Our target was the glycine cleavage system transcriptional repressor from Alteromonadales, or possibly one domain of it. The site was a stretch of beta strands and neighbouring loops, where hydrophobic side chains lay among acidic and polar ones.

Here is the target sequence: MSDLFLVTATGEDKPGTLNRLADITHSHQGKWLSSRVVNLDGQVACIFKVQVPQKNTQALQQALLAVDDLHLSINGCKPAHLSQSESLSLVIDAEDRPGLINDITRLLVGHGVNVNKLECHRMSVPEAGGSVFTAELDLMVPDSENTAGIIAEIEGLQSQMVVNQVH

We started from this 113-residue nanobody: DVQLVESGGGLVQPGGSLRLSCAASESLYRIDFLAWYRQGPGEQRELVAVIVSPRLTMYADSVKGRFTISRDNAKNMVYLLMSNLRPEDTAVYYCNRDGDAPWGQGTQVTVSS

Predicted complex (target, then binder):
């Protein structure tokens, strides 16, 4: 019998941080079924889906929470279920403007789109009187949604916007 | 850090054309912004053009309509096609990502009769 749970952790990105969490998990016969790790400005944020023998669940969770240089939380996870959502990966390149991220995310919410990943960067171009923007998105689109329609609506948010689907 | 090496500069007459090349030491699709800069004698370095995608470009007002930036991710190359060149375009041209060090050697463009 095994248990499933989610671990989230945040804190300073120090050498060996992931290894420590992996060692703790492995030492209790646990494994990471899925994970996301991001680093930004010397900070780390991560989430792991953990499978562990039921007899070891409490000990593993206590050992993880005992890590004192990170902020950790333990959450239950739901059983896997069939999903009709389709994955969609996009790169959006644009002239930057106030409210651009707000307009993109509002559009996606209006279509019931879940955002699994959003990574964006900006560069100031004062010699041209503006800035440029790029974003990489991994999306989950409901079965009833038209991918081409969503892309067209994003491109319609402004004249200097290019959306490329990544396959 | 990625290394960018400029080439293709030379002596050209006013009204002429020249194509600069920039070779990257690693894949360009990991680099969000690629730009050409120039520095004339006694002047500060200024941005000339930036490319985010093949269709999304932004140009300094001084070169708009005359210069075209492009990139070929398969070849790890960035280009600057300069047309209708003027003496004031005389400068050392540099390729960079977002204006931060390190800068390459640059390539000299001289526009004179």
């Amino acid at each position: 019998m095994s248990d499933l749970f989610l671990v989230t952790a945040t804190g300073e990105d120090k050498p060996g941080t992931l290894n420590r969490l992996a060692d703790i998990t492995h030492s209790h016969q646990g494994k990471w079924l899925s994970s996301r790790v991001v680093n930004l400005d010397g900070q780390v944020a991560c989430i792991f889906k953990v499978q562990v023998p039921q007899k070891n669940t409490q000990a593993l969770q206590q050992a993880l929470l005992a890590v004192d240089d990170l902020h950790l939380s333990i959450n239950g996870c739901k059983p896997a279920h069939l999903s009709q959502s389709e994955s969609l990966s996009l790169v959006i390149d644009a002239e930057d403007r106030p409210g651009l991220i707000n307009d993109i995310t509002r559009l996606l919410v209006g279509h019931g789109v879940n955002v699994n990943k959003l990574e964006c960067h900006r560069m100031s171009v004062p010699e041209a009187g503006g800035s440029v923007f790029t974003a990489e998105l991994d999306l989950m689109v409901p079965d009833s949604e038209n991918t081409a329609g969503i892309i067209a609506e994003i491109e319609g948010l402004q004249s200097q916007m290019v959306v490329n689907q990544v396959h | 850090d990625v290394q960018l090496v400029e080439s293709g500069g030379g002596l050209v007459q006013p009204g002429g054309s020249l194509r600069l090349s920039c070779a990257a030491s690693e894949s360009l699709y990991r680099i969000d912004f690629l730009a050409w800069y120039r520095q004339g004698p006694g002047e500060q370095r200024e941005l000339v053009a930036v490319i985010v995608s093949p269709r999304l470009t932004m140009y300094a007002d001084s070169v708009k309509g005359r210069f075209t930036i492009s990139r070929d991710n398969a070849k790890n190359m960035v280009y600057l096609l300069m047309s209708n060149l003027r003496p004031e375009d005389t400068a050392v041209y540099y390729c960079n990502r977002d204006g931060d060090a390190p800068w390459g050697q640059g390539t000299q463009v001289t526009v004179s009769s």

Every structure and binding effect here was predicted, and none was measured. Numbering runs sequentially along each chain, not by an antibody scheme.

At the outset, the binder's CDR1 placed D32 against target H121 and F33 across a patch around target M123. In CDR2, V50, V52, L56 and M58 covered the area around target D93, E95 and V132. The framework held target E127 through L47, A60 and D61, while D98 in CDR3 rested on target M123. Each mutant was compared with the best design so far, which I'll call the parent sequence.

Carrying V52A, L56F and Y59H in CDR2, the binder was predicted to bind better than the starting design. The leucine had touched target D93, A94 and Q160, and the larger ring also reached E95, V162 and V132, the valine that binder position 52 gave up. Nearby, binder S53 gained a hydrogen bond to target D93, and binder R55 to target V163 and N164. Position 59 still only grazed target A128. The ring's wider coverage plausibly helped, though no edit was tested alone. This became the parent sequence.

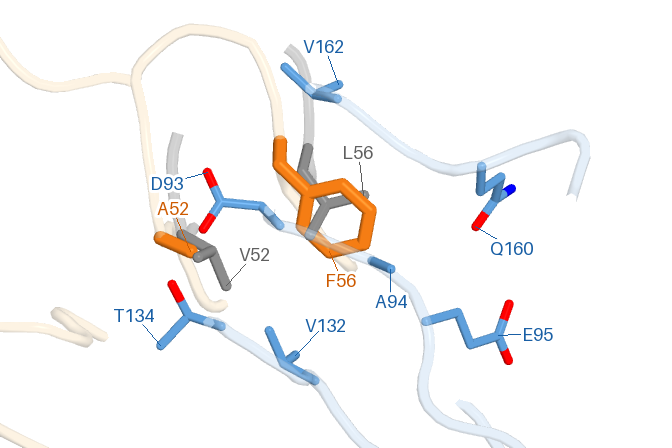
L56F and V52A near target D93, E95 and V132, with old side chains gray, new ones orange and target residues blue. Only one of the repeated predictions is pictured each time, with dashes for its possible hydrogen bonds; a bond that most other predictions lack is treated as absent in the text.

Predicted engagement of the target by the F33H, F56R and D98G mutant waned sharply. No reliable pose emerged, so we can reason only from the old contacts. Both phenylalanines had covered target V132, and binder D98 had leaned on target M123. Polar or charged replacements probably suited that greasy surface poorly.

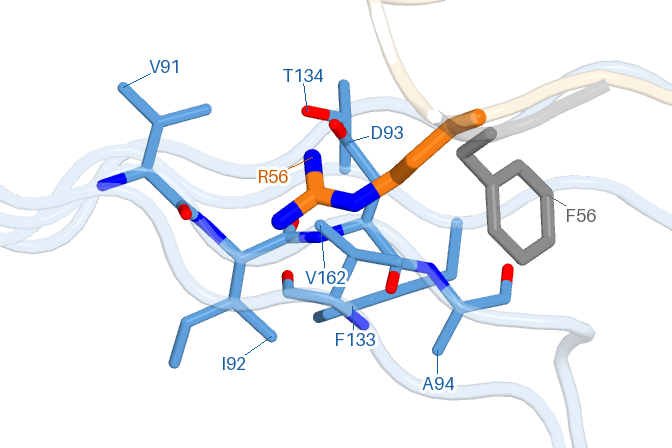
F56R, laid onto the earlier design's pose, near target D93, A94 and V162.

Think of D32N with M58K as a neutral pair of edits for predicted binding. The asparagine kept the aspartate's hydrogen bond to target H121. The lysine formed a salt bridge with target E95, where methionine had simply packed, but binder F56 lost touch with that glutamate. Gain and loss may have cancelled, and the parent sequence stayed.

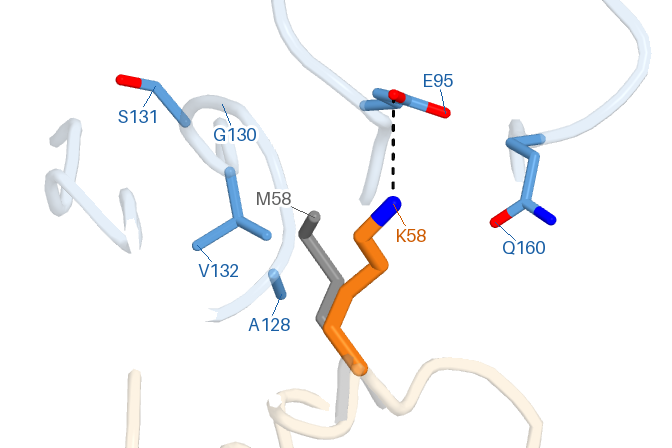
M58K beside target E95, A128 and V132.

When we introduced F56Y and D98S, what we saw was looser predicted binding. The phenylalanine had fitted among target A94, V132 and V162, where an added hydroxyl might be costly to bury, and serine offered less to rest on target M123. Without a dependable pose, both remained guesses.

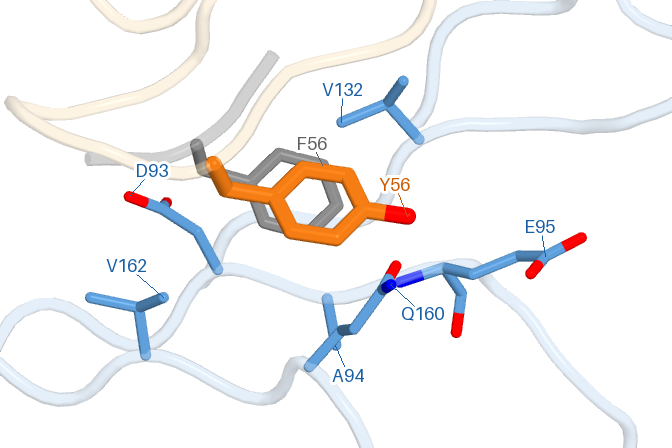
F56Y among target A94, V132 and V162.

Carrying A35M, S53H and F56L, the binder was expected to bind far worse than the parent sequence, and its placement was uncertain. The edits removed the broad ring and the serine that bonded to target D93. They also added bulk at binder position 35, which had only brushed target M123. Leucine at 56 had been accommodated at the start, so crowding by the other edits may have contributed.

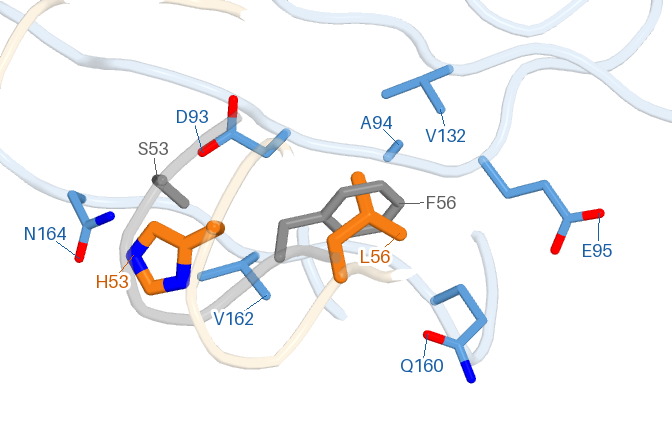
F56L and S53H near target D93, V162 and N164.

Modelled engagement by the R55V, M58T and D98K mutant waned, leaving no trustworthy structure. Valine could not reproduce the arginine's side-chain hydrogen bonding around target N164, and threonine was probably too short to span target E95 and V132 as methionine had. The lysine also reversed a charge beside target M123.

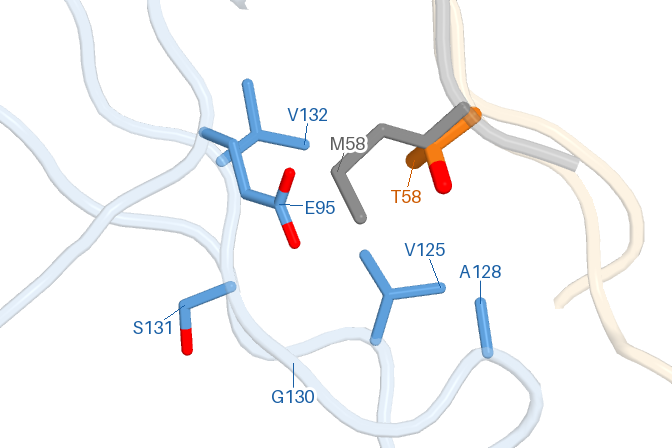
M58T beside target E95, G130 and V132.

Think of D32E, F33V and V50P as a large downgrade to predicted binding. The new contacts could not be established. Valine presumably covered less of the patch around target H121 and M123 than the ring had, and the longer glutamate may have misplaced the bond to that histidine. Proline, lacking a backbone NH, could have distorted the binder strand facing target M123 and V125.

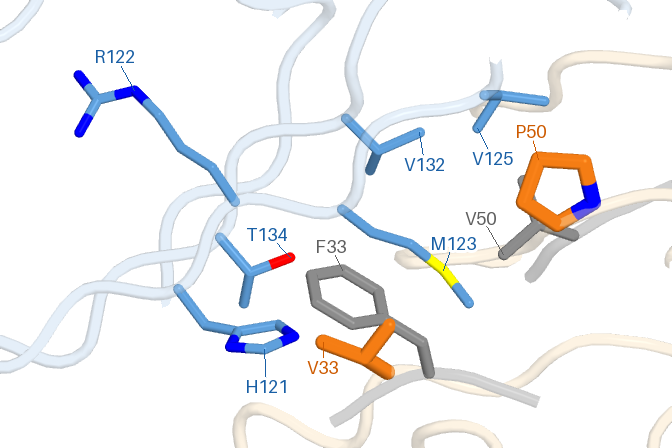
F33V and V50P near target H121, M123 and V125.

When we introduced F33S, A52P and F56I, we saw much looser computed binding and no settled pose. Both rings flanking target V132 were gone, and a rigid proline replaced the alanine against target D93. Lost packing and backbone strain were each plausible causes.

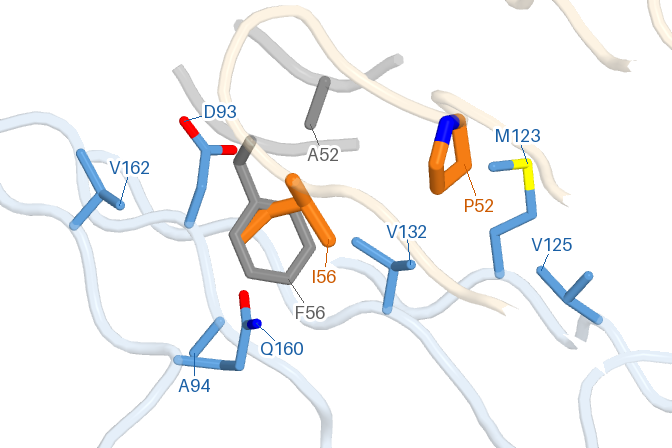
F56I and A52P near target D93, A94 and V132.

Carrying D32Y, F33L and R55K, the binder was predicted to bind about like the parent sequence. The tyrosine traded a hydrogen bond to target H121 for one to E136. The leucine let go of target H121 and R122 but kept M123, V132 and T134, suggesting that an aliphatic side chain could do much of the ring's job. The lysine still lay on target V162, without the arginine's hydrogen bonds. These edits were not carried forward.

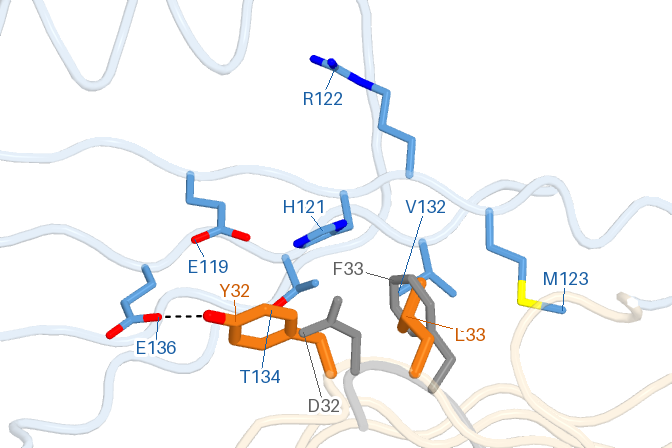
F33L and D32Y near target H121, M123 and E136.

Computed engagement by the D32P, F33D and R55H mutant fell steeply, and the binder could not be placed with confidence. Aspartate brought a charge to where phenylalanine had covered target M123 and V132, probably an expensive place to shed water. Proline removed the side chain that bonded to target H121, and histidine lacked the arginine's reach toward target N164.

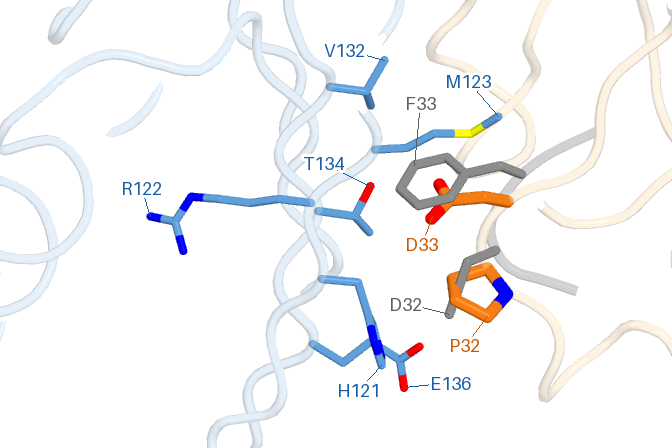
F33D and D32P near target H121, M123 and V132.

Think of R55Q with F56M as a downgrade to modelled binding. The glutamine made no lasting contact where arginine had bonded to target V163 and N164. The methionine kept target D93, A94 and E95 but lost V132, Q160 and V162, and binder A52 slipped off target D93. Binder M58 picked up target V125 and S131, apparently too little to compensate.

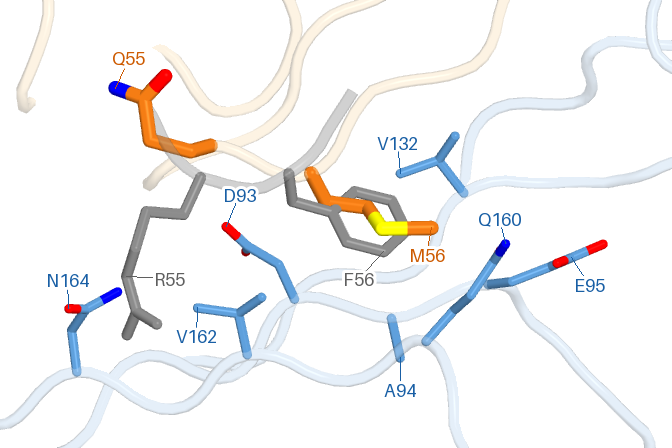
F56M and R55Q near target D93, V162 and N164.

When we introduced A52L, S53L and R55E, predicted binding became far looser, with no credible pose to inspect. Small side chains had sat against target D93, and leucines may have crowded it while removing the serine's hydrogen bond. Glutamate in place of arginine also put negative charge near an acidic surface. Our parent sequence was still the first mutant.

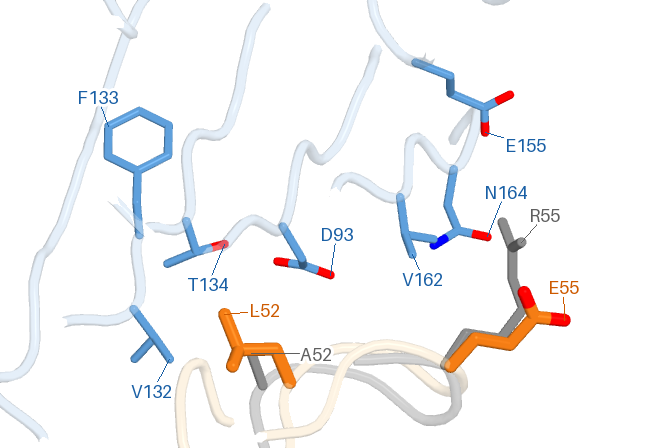
A52L and R55E near target D93, E155 and N164.

Carrying A52G and M58K, the binder was modelled as binding better than the parent sequence. The lysine kept methionine's packing on target E95 and added a salt bridge. Glycine scarcely reached target D93, but neighbouring binder S53 gained a backbone hydrogen bond to it and another bond to target N164. In CDR1, D32 lost its bond to target H121, while F33 exchanged target H121 and R122 for F133. Since M58K had been neutral alongside D32N, I can't credit the salt bridge alone. Both edits went forward.

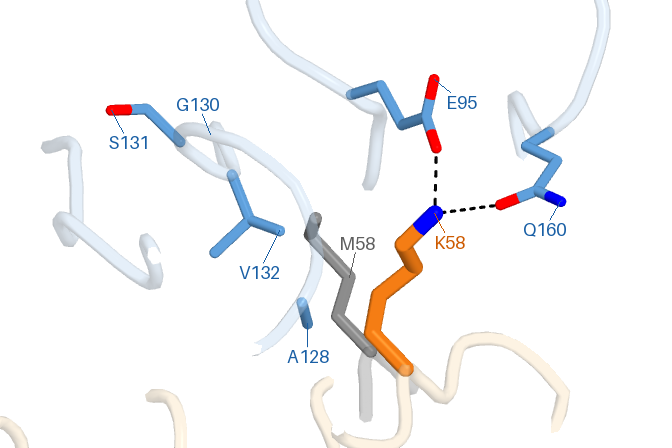
M58K with target E95, G130 and V132.

Predicted engagement by the G52A, P54A and R55G mutant intensified, and the pose shifted. The proline had made no steady contact, whereas A54 nestled against target V91, D93, V162 and N164, with backbone hydrogen bonds to D93 and N164. Glycine surrendered the arginine's contacts, by then including a salt bridge with target E155, for a backbone bond to target D93. The restored A52 touched that aspartate again, and CDR1 recovered its earlier contacts, although binder S53 kept only its backbone bond. Perhaps a less constrained loop could lie closer along the target's strands. This mutant became the parent sequence.

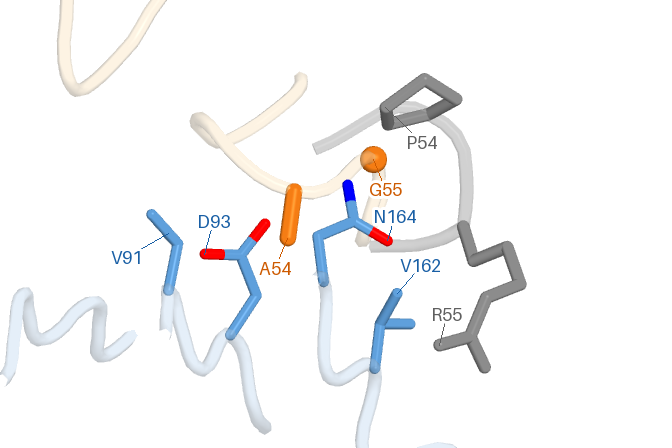
P54A and R55G, with the old binder laid onto the new pose, near target V91, D93, V162 and N164.

Think of G55L with F56G as a downgrade to expected binding. Both positions kept their backbone bonds to target D93, but the ring's packing on target D93, A94, E95, V132 and Q160 vanished, and the leucine added none. Binder V50 also left target M123. Backbone bonding apparently could not replace side-chain coverage, and the parent sequence stood.

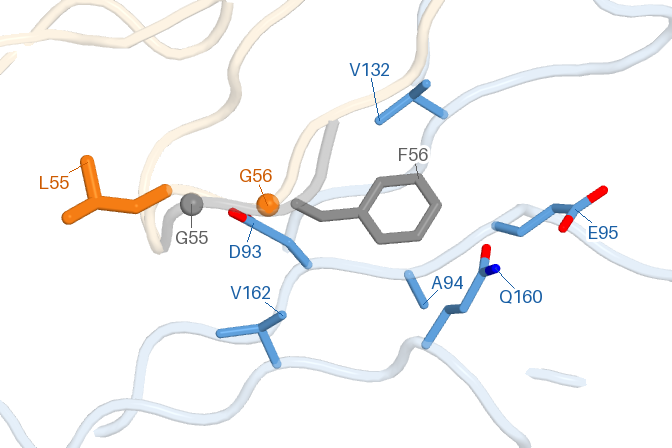
F56G and G55L near target D93, E95 and V132.

The best design therefore carried V52A, P54A, R55G, L56F, M58K and Y59H. It was predicted to bind far better than the start, with moderate confidence in its interface.

Here is its sequence: DVQLVESGGGLVQPGGSLRLSCAASESLYRIDFLAWYRQGPGEQRELVAVIASAGFTKHADSVKGRFTISRDNAKNMVYLLMSNLRPEDTAVYYCNRDGDAPWGQGTQVTVSS

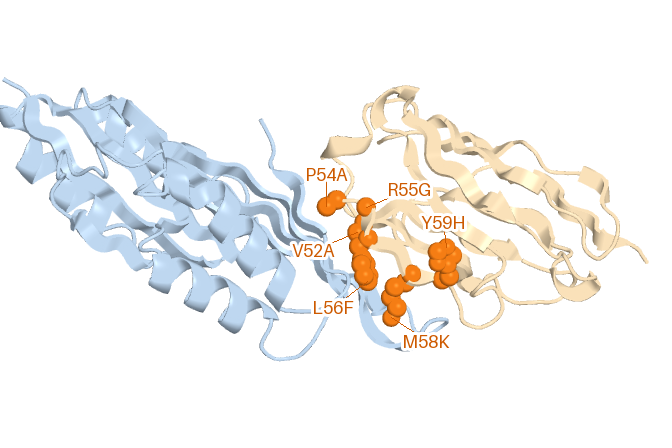
The whole final complex, with the target pale blue, the binder pale orange and side chains that differ from the start as orange spheres.

So what did this target want? The predictions favored phenylalanine at binder position 56, spread over target A94 and V132, and a sizeable hydrophobe at binder position 33, phenylalanine or perhaps leucine, on target M123. They favored small residues at binder positions 52 to 55, letting the backbone bond to target D93 and N164, and lysine at 58 facing target E95. Binder position 32 accepted several hydrogen-bonding side chains, while the framework's hold on target E127 persisted untested. What to avoid is less certain, because edits always came in groups, but predicted binding fell in mutants that replaced F56 or D98, made position 33 small or polar, put bulk at 52 or 53, or introduced proline at the interface.